# Editing a minibinder against an EAL domain-containing protein

The starting design is an 89-residue helical minibinder that rests its first two helices against the target, an EAL domain-containing protein from Gammaproteobacteria. Every structure and outcome here reflects a computed view of the interface, not a lab measurement.

Target: MFAPSLEEACATLAKWSLESEKQHLSIAVNISVVQFSKDNFVQTVLNALKTSGANPQLLKLEITETLLANNIPDVKAKMKELQQHGVTFSIDDFGTGYSSLSYLKQLPINQLKIDQGFVRDIINSSNDRAIAQAVITLADSMELQVIAEGVETEAQRALLQSMGCHTYQGYLYGKPCRIEELHF

Starting binder: MSIAEEMIEAIKEFLENEDLPPERKRKVLKAMIILVLYQLRKELEELKNDEEFREKYEKFKEKMETSDNEIEIFDAFAEMMEVFLRRNQ

Here is the predicted structure of the unmutated complex.
């Protein structure tokens, strides 16, 4: 199953805000280069939050590192405006695009994500383990949060912890599928 | 400038501008290199039988494993990537 649309995510956040067991939960939305690049992107996000009543602090926008390399001033301005309303940003697939540490430090990002493809085989693949360690090392040097996606076993979690990753997503902590099927 | 050239320049900027203890600087350098190689893995695989590339790759691999000097590691990486860039123009 894929990540929800912006409107679906905001509707679900608003629904969860009325449920005491779910009111603290956040939702991540993948944003494509095409969506982000539109002149009205910021207004589109703010309108979705306003119309739904969702708490902006629980909305997380996931963008790729490649998007960050294009039209840097525009990207920074849009990210800063949404951050002022409480929206947070996460970089997906970190290490697959162009970035310098000094450039990334200028951006209002909060988190880097270790892709589930590396986590899946982290116990048995020295290559996947090396890549995961590289992301963890870079996140630490930039003082960003690092989160591992697709953590399905305690063995994976324990290894990631020993490598310096202390936040996890996946089957142990709620399997991503459709929004209505999430369990916490 | 190509995506690969931008990635290489980002690593060079890190080496020139960051004030870190040498051991930490080497760890971050190696992390950056690993991620660049991962991004370019398909194009790099196409060069596995290229004699000049294999020679530089083996030198690079040795420096990654054995060198305490971040400049030596980066220089070996850059020499290997210079071959890569020439083959992919």
């Amino acid at each position: 199953m894929f990540a929800p649309s912006l409107e679906e995510a905001c509707a679900t956040l608003a629904k969860w805000s009325l449920e005491s067991e779910k009111q603290h939960l956040s939702i991540a939305v993948n944003i494509s280069v095409v969506q982000f690049s539109k002149d009205n992107f910021v207004q589109t996000v703010l309108n979705a939050l306003k119309t739904s009543g969702a708490n902006p602090q629980l909305l997380k926008l996931e963008i790729t590192e490649t998007l960050l390399a294009n039209n840097i001033p525009d990207v920074k301005a849009k990210m800063k405006e949404l951050q002022q309303h409480g929206v947070t940003f996460s970089i997906d697939d970190f290490g697959t695009g162009y970035s310098s540490l000094s450039y990334l430090k200028q951006l209002p990002i909060n988190q880097l994500k270790i892709d589930q493809g590396f986590v899946r085989d982290i116990i048995n693949s020295s290559n996947d383990r090396a890549i995961a360690q590289a992301v963890i090392t870079l996140a630490d040097s930039m003082e960003l949060q690092v989160i591992a996606e697709g953590v399905e076993t305690e063995a994976q979690r324990a290894l990631l912890q020993s490598m310096g990753c202390h936040t996890y997503q996946g089957y142990l902590y709620g399997k991503p599928c459709r929004i209505e099927e999430l369990h916490f | 400038m190509s995506i690969a050239e931008e990635m290489i320049e980002a690593i060079k900027e890190f080496l020139e501008n960051e004030d870190l203890p040498p051991e930490r600087k080497r760890k971050v350098l190696k992390a950056m290199i690993i991620l660049v190689l991962y991004q370019l893995r398909k194009e790099l695989e196409e060069l596995k039988n290229d004699e000049e590339f294999r020679e530089k790759y083996e030198k690079f691999k040795e420096k990654m494993e054995t060198s305490d000097n971040e400049i030596e590691i980066f220089d070996a990486f850059a020499e290997m990537m210079e071959v890569f860039l020439r083959r992919n123009q």

On binder helix 2, A31, I34, L35 and Y38 cover a largely hydrophobic patch formed by target F94, F118, I131, A134, T137 and L138. On helix 1, A10 and F14 meet target S100 and L101. Binder E18 and R24 form salt bridges with target K105 and D140, respectively.

Each candidate is made from, and compared with, the best design so far, called the working design.

## L35A

Binder L35, on helix 2, sits against target F94, A134 and L138. The binder bearing L35A is predicted to engage the target far less tightly than the working design does. No reliable bound arrangement emerges, probably because alanine leaves a hole in the hydrophobic center of the interface.

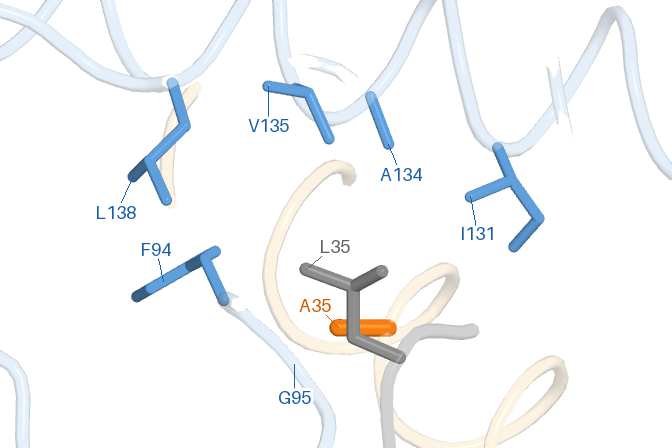
L35A, with the old side chain gray, the new one orange, and target residues including F94, A134 and L138 blue. Only one of the repeated predictions is pictured each time, with dashes for its possible hydrogen bonds; the discussion ignores those that don't recur across predictions.

## I34V

Neighboring binder I34 touches target I131 and A134. This candidate is expected to bind about as strongly as the working design, which stays unchanged. Valine reaches both partners, so isoleucine's extra carbon seems dispensable.

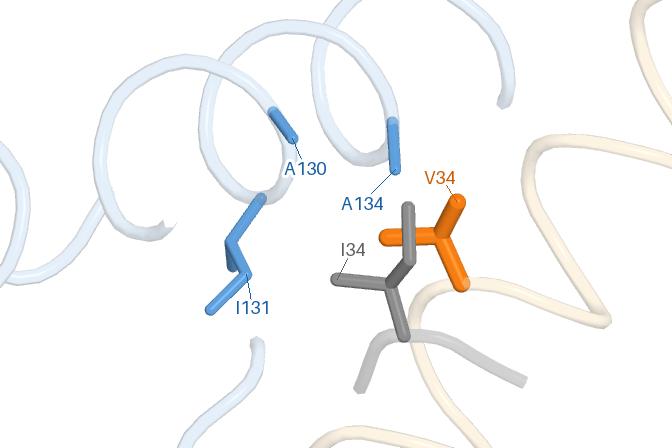
I34V beside target A130, I131 and A134.

## A10L+M32R

Binder A10 meets target S100, while M32 on helix 2 grazes target L138. Predicted recognition of the target is poorer, and the pair is dropped. L10 adds target Y98, and R32 contacts L138 and hydrogen-bonds to the target S99 backbone, but binder L35 loses L138. A charge beside the hydrophobic patch may cost more than the new contacts repay, though neither edit is tested alone.

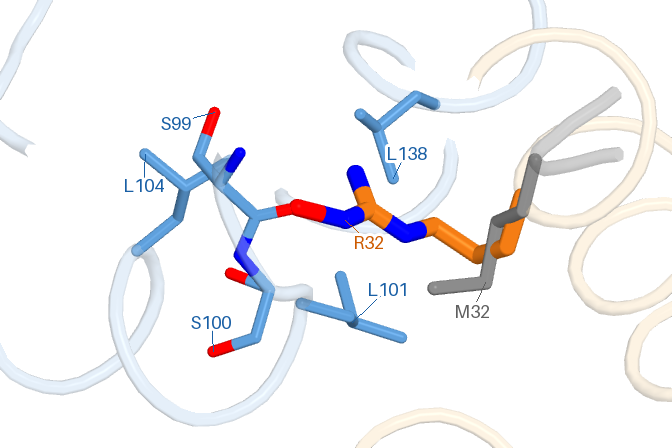
M32R near target S99, L101 and L138.

## M7D

Binder M7, on helix 1, only brushes target Y98. The candidate's computed affinity is higher, so M7D enters the working design. Binder D7 and I11 now rest against target L101, and V28 meets target S141, while A31 and I34 lose target L138 and I131, respectively. A short polar side chain plausibly suits this spot, where a target loop turns into a helix, and lets the binder settle differently.

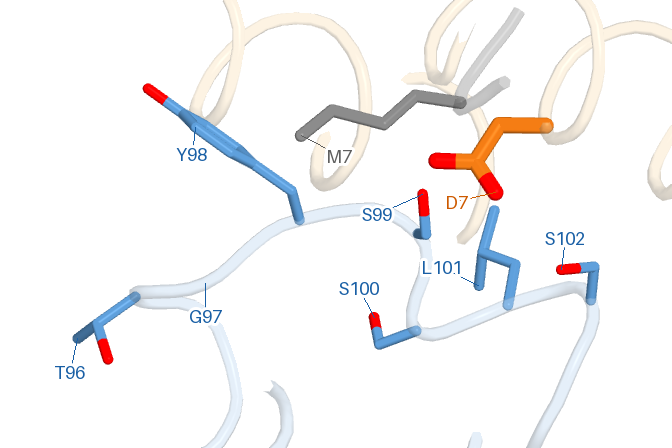
M7D along target residues T96 through S102.

## R24H+V36I

On helix 2, binder R24 pairs with target D140, and V36 touches target L101. R24H+V36I leaves a roughly equal binder in the prediction and is not kept. I36 still touches L101, but H24 loses the salt bridge and binder I11 slips off L101. The bridge may matter little, unless the larger I36 compensates.

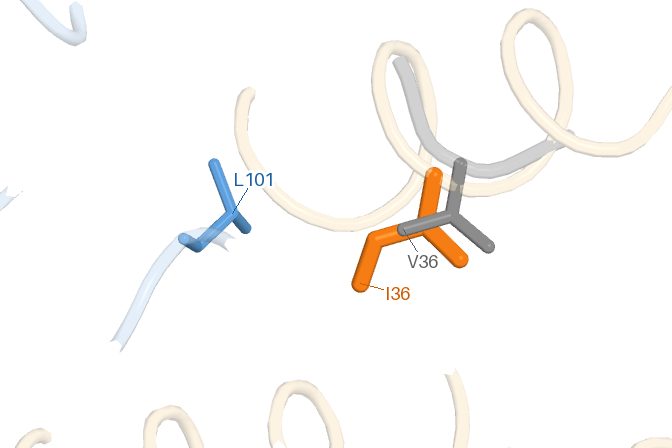
V36I beside target L101.

## A31D+E43M

Binder A31 lies against target A134 and T137, whereas E43, further along helix 2, has no lasting partner. The binder bearing both edits is modelled as engaging far less tightly than the working design. Its position on the target becomes uncertain. Burying aspartate's charge against the target helix is the likelier cause, but E43M cannot be excluded.

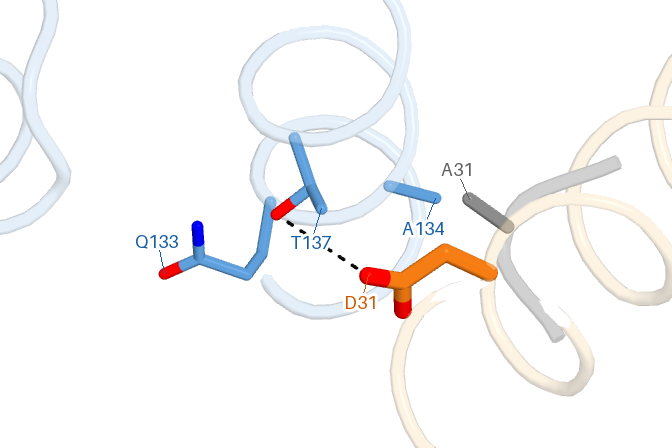
A31D facing target Q133, A134 and T137.

## A31L

Here binder A31, next to target A134 and T137, changes alone. The candidate is predicted to bind far less strongly than the working design, and no dependable complex appears. Since leucine is hydrophobic too, size is the probable problem: the helices seem to approach too closely to admit it.

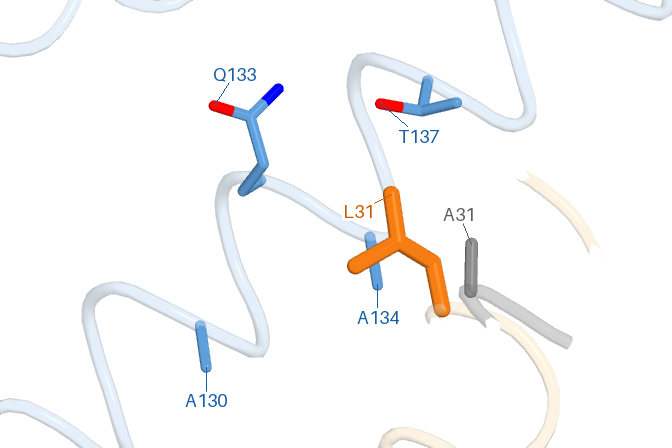
A31L facing target A130, Q133, A134 and T137.

## A10S

In the working design, binder A10 only skims target L101 and S102. With A10S, predicted recognition is essentially intact, and alanine stays. Serine skims the same residues plus target K105, apparently too small to add useful packing.

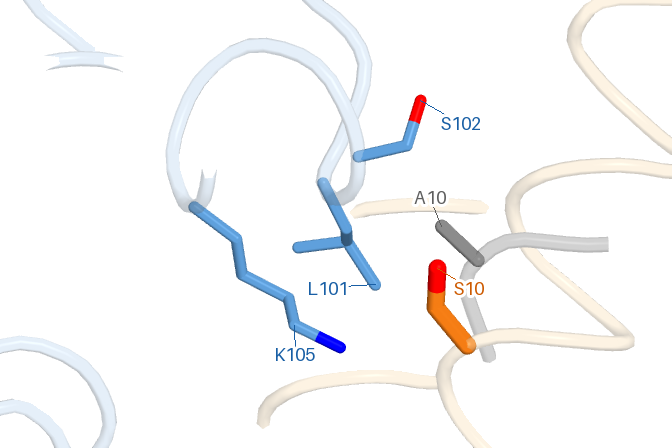
A10S near target L101, S102 and K105.

## E18Q+A78T

Binder loop residue E18 no longer holds its starting salt bridge in the working design, and A78 on helix 4 also lacks a regular target partner. Computed affinity is about the same, so neither edit is kept. Neither new side chain settles on the target, which likely explains the indifference.

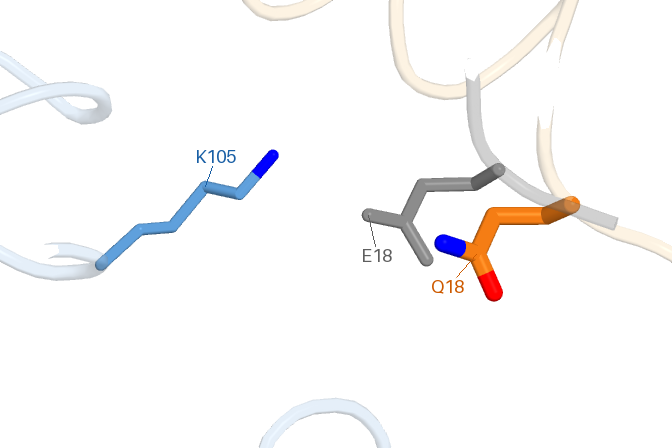
E18Q with target K105.

## I11P+M32Q

Binder I11 and M32 both touch target L101, and M32 also reaches target L138. I11P+M32Q leaves a weaker predicted binder. P11 and binder D7 lose L101, while Q32 keeps it but gives up L138, which binder A31 regains. Proline may distort helix 1, and glutamine may suit two leucines poorly, but the effects cannot be separated.

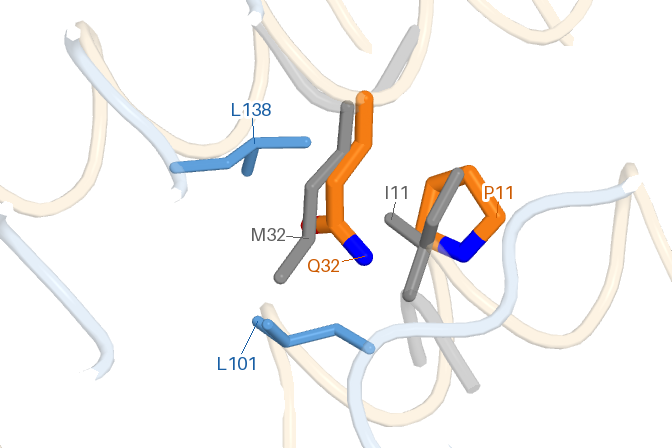
I11P+M32Q around target L101 and L138.

## A31L+Q39N

Binder A31 contacts target A134 and T137, and Q39 on helix 2 lightly brushes target E65 and the G97 to S100 loop. The binder bearing these edits is expected to engage far less tightly than the working design. It has no trustworthy placement. A31L does this alone, so little can be learned about Q39N.

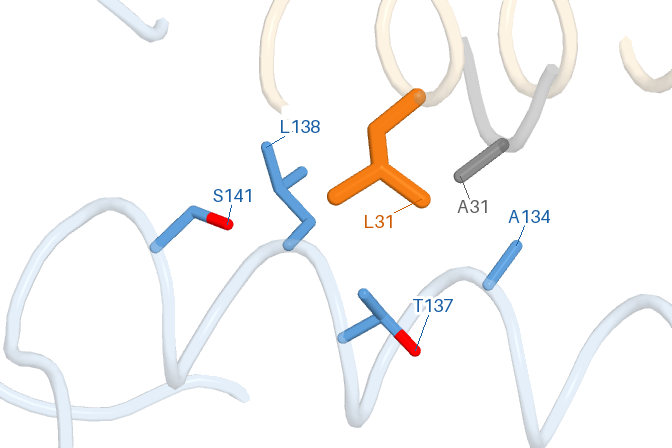
A31L among target A134, T137, L138 and S141.

## E6A+A10V

On helix 1, binder E6 grazes target S102 and Y103, and A10 grazes target L101 and S102. This candidate is predicted to bind more strongly, and both edits join M7D in the working design. V10 sits firmly against L101 and S102, A6 merely brushes S102, and binder D7 gains a hydrogen bond to the S102 backbone. Valine plausibly fills space that alanine and serine leave open, though removing the glutamate may also contribute.

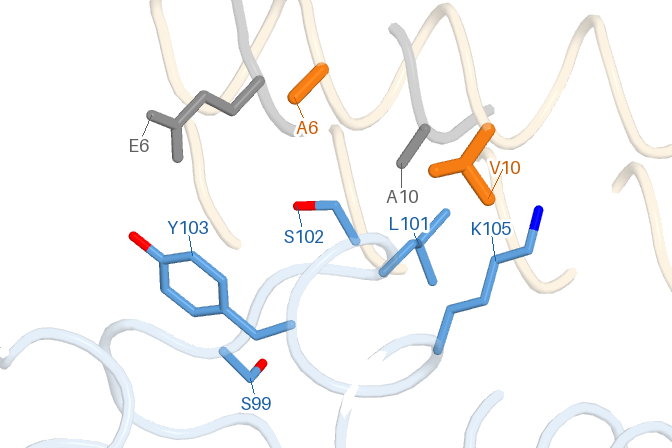
E6A+A10V beside target L101, S102 and Y103.

## V28S+Y38I

On helix 2, binder V28 touches target S141, and Y38 covers target F118 and I131. Modelled recognition is poorer. S28 hydrogen-bonds to S141, but I38 keeps only I131. Binder Q39 trades its hydrogen bond to the target S99 backbone for contact with S100, and binder R41 bonds to the target T96 backbone. Losing the aromatic contact with F118 may outweigh these gains, although V28S could share the blame.

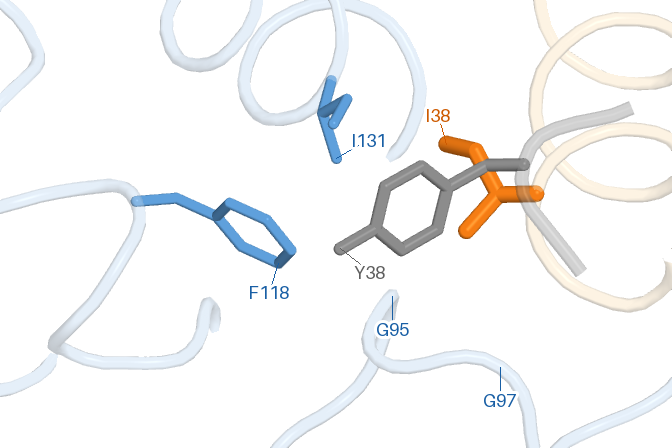
Y38I near target F118 and I131.

## L35T+Y38F

Binder L35 now nestles against target A134, V135 and L138, with Y38 against target F118 and I131. L35T+Y38F leaves the binder weaker by prediction. T35 holds only L138, which binder A31 also picks up, while F38 keeps both partners and adds target G95. The smaller, more polar threonine is the likelier culprit, consistent with L35A, but it is not isolated here.

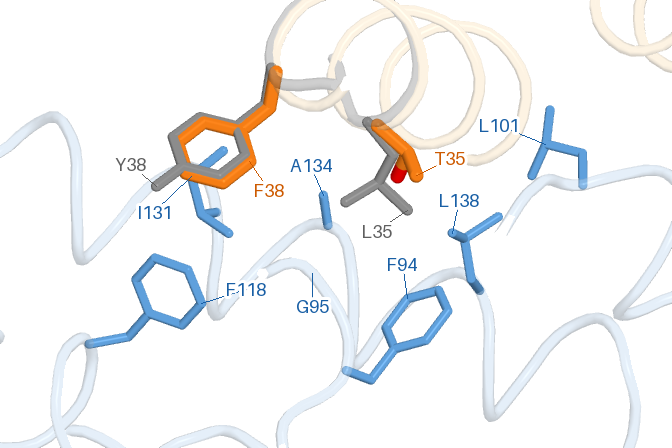
L35T+Y38F with target G95, F118, I131, A134 and L138.

## I71L

Binder I71, on helix 4, makes no persistent contact with the target. The candidate's expected affinity is about the same, and the working design stands. Leucine finds no partner either, as seems natural for a conservative swap away from the interface.

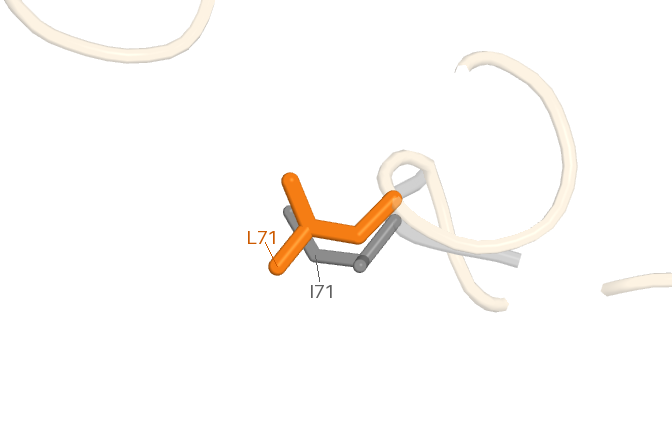
I71L, with no target residue close enough to draw.

## The final design: E6A+M7D+A10V

The best design overall carries E6A+M7D+A10V. It is predicted to bind far better than the start, with a confidently modelled interface.

Final binder: MSIAEADIEVIKEFLENEDLPPERKRKVLKAMIILVLYQLRKELEELKNDEEFREKYEKFKEKMETSDNEIEIFDAFAEMMEVFLRRNQ

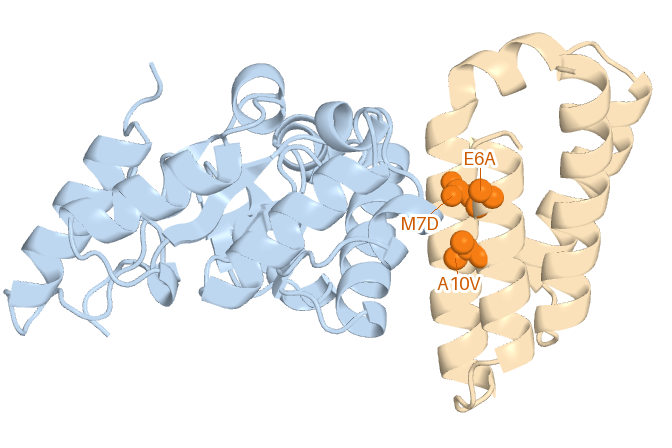
The final complex, with the target pale blue, the binder pale orange and the E6A+M7D+A10V side chains as orange spheres.

## What this target wants from a binder

On binder helix 2, the predictions favor a closely fitted hydrophobic face. That means a tiny alanine at 31 against target A134 and T137, and a full-sized leucine at 35 against target A134, V135 and L138. Paired edits suggest, less firmly, an aromatic ring at 38 for target F118 and a nonpolar residue at 32 for target L101 and L138. Position 34 accepts isoleucine or valine.

On helix 1, they favor aspartate at 7, which ends up hydrogen-bonded to the backbone of target L101 and S102, with hydrophobic V10 and I11 gathered around L101. Binder Q39 hydrogen-bonds to target S99, and binder E13 and R24 pair with target K105 and D140, although no candidate establishes that these polar contacts are required.

The predictions argue against bulk or charge at binder position 31 and against shrinking 35, and more tentatively against proline at 11 or polar side chains at 32. Added hydrogen bonds do not appear to make up for lost hydrophobic packing.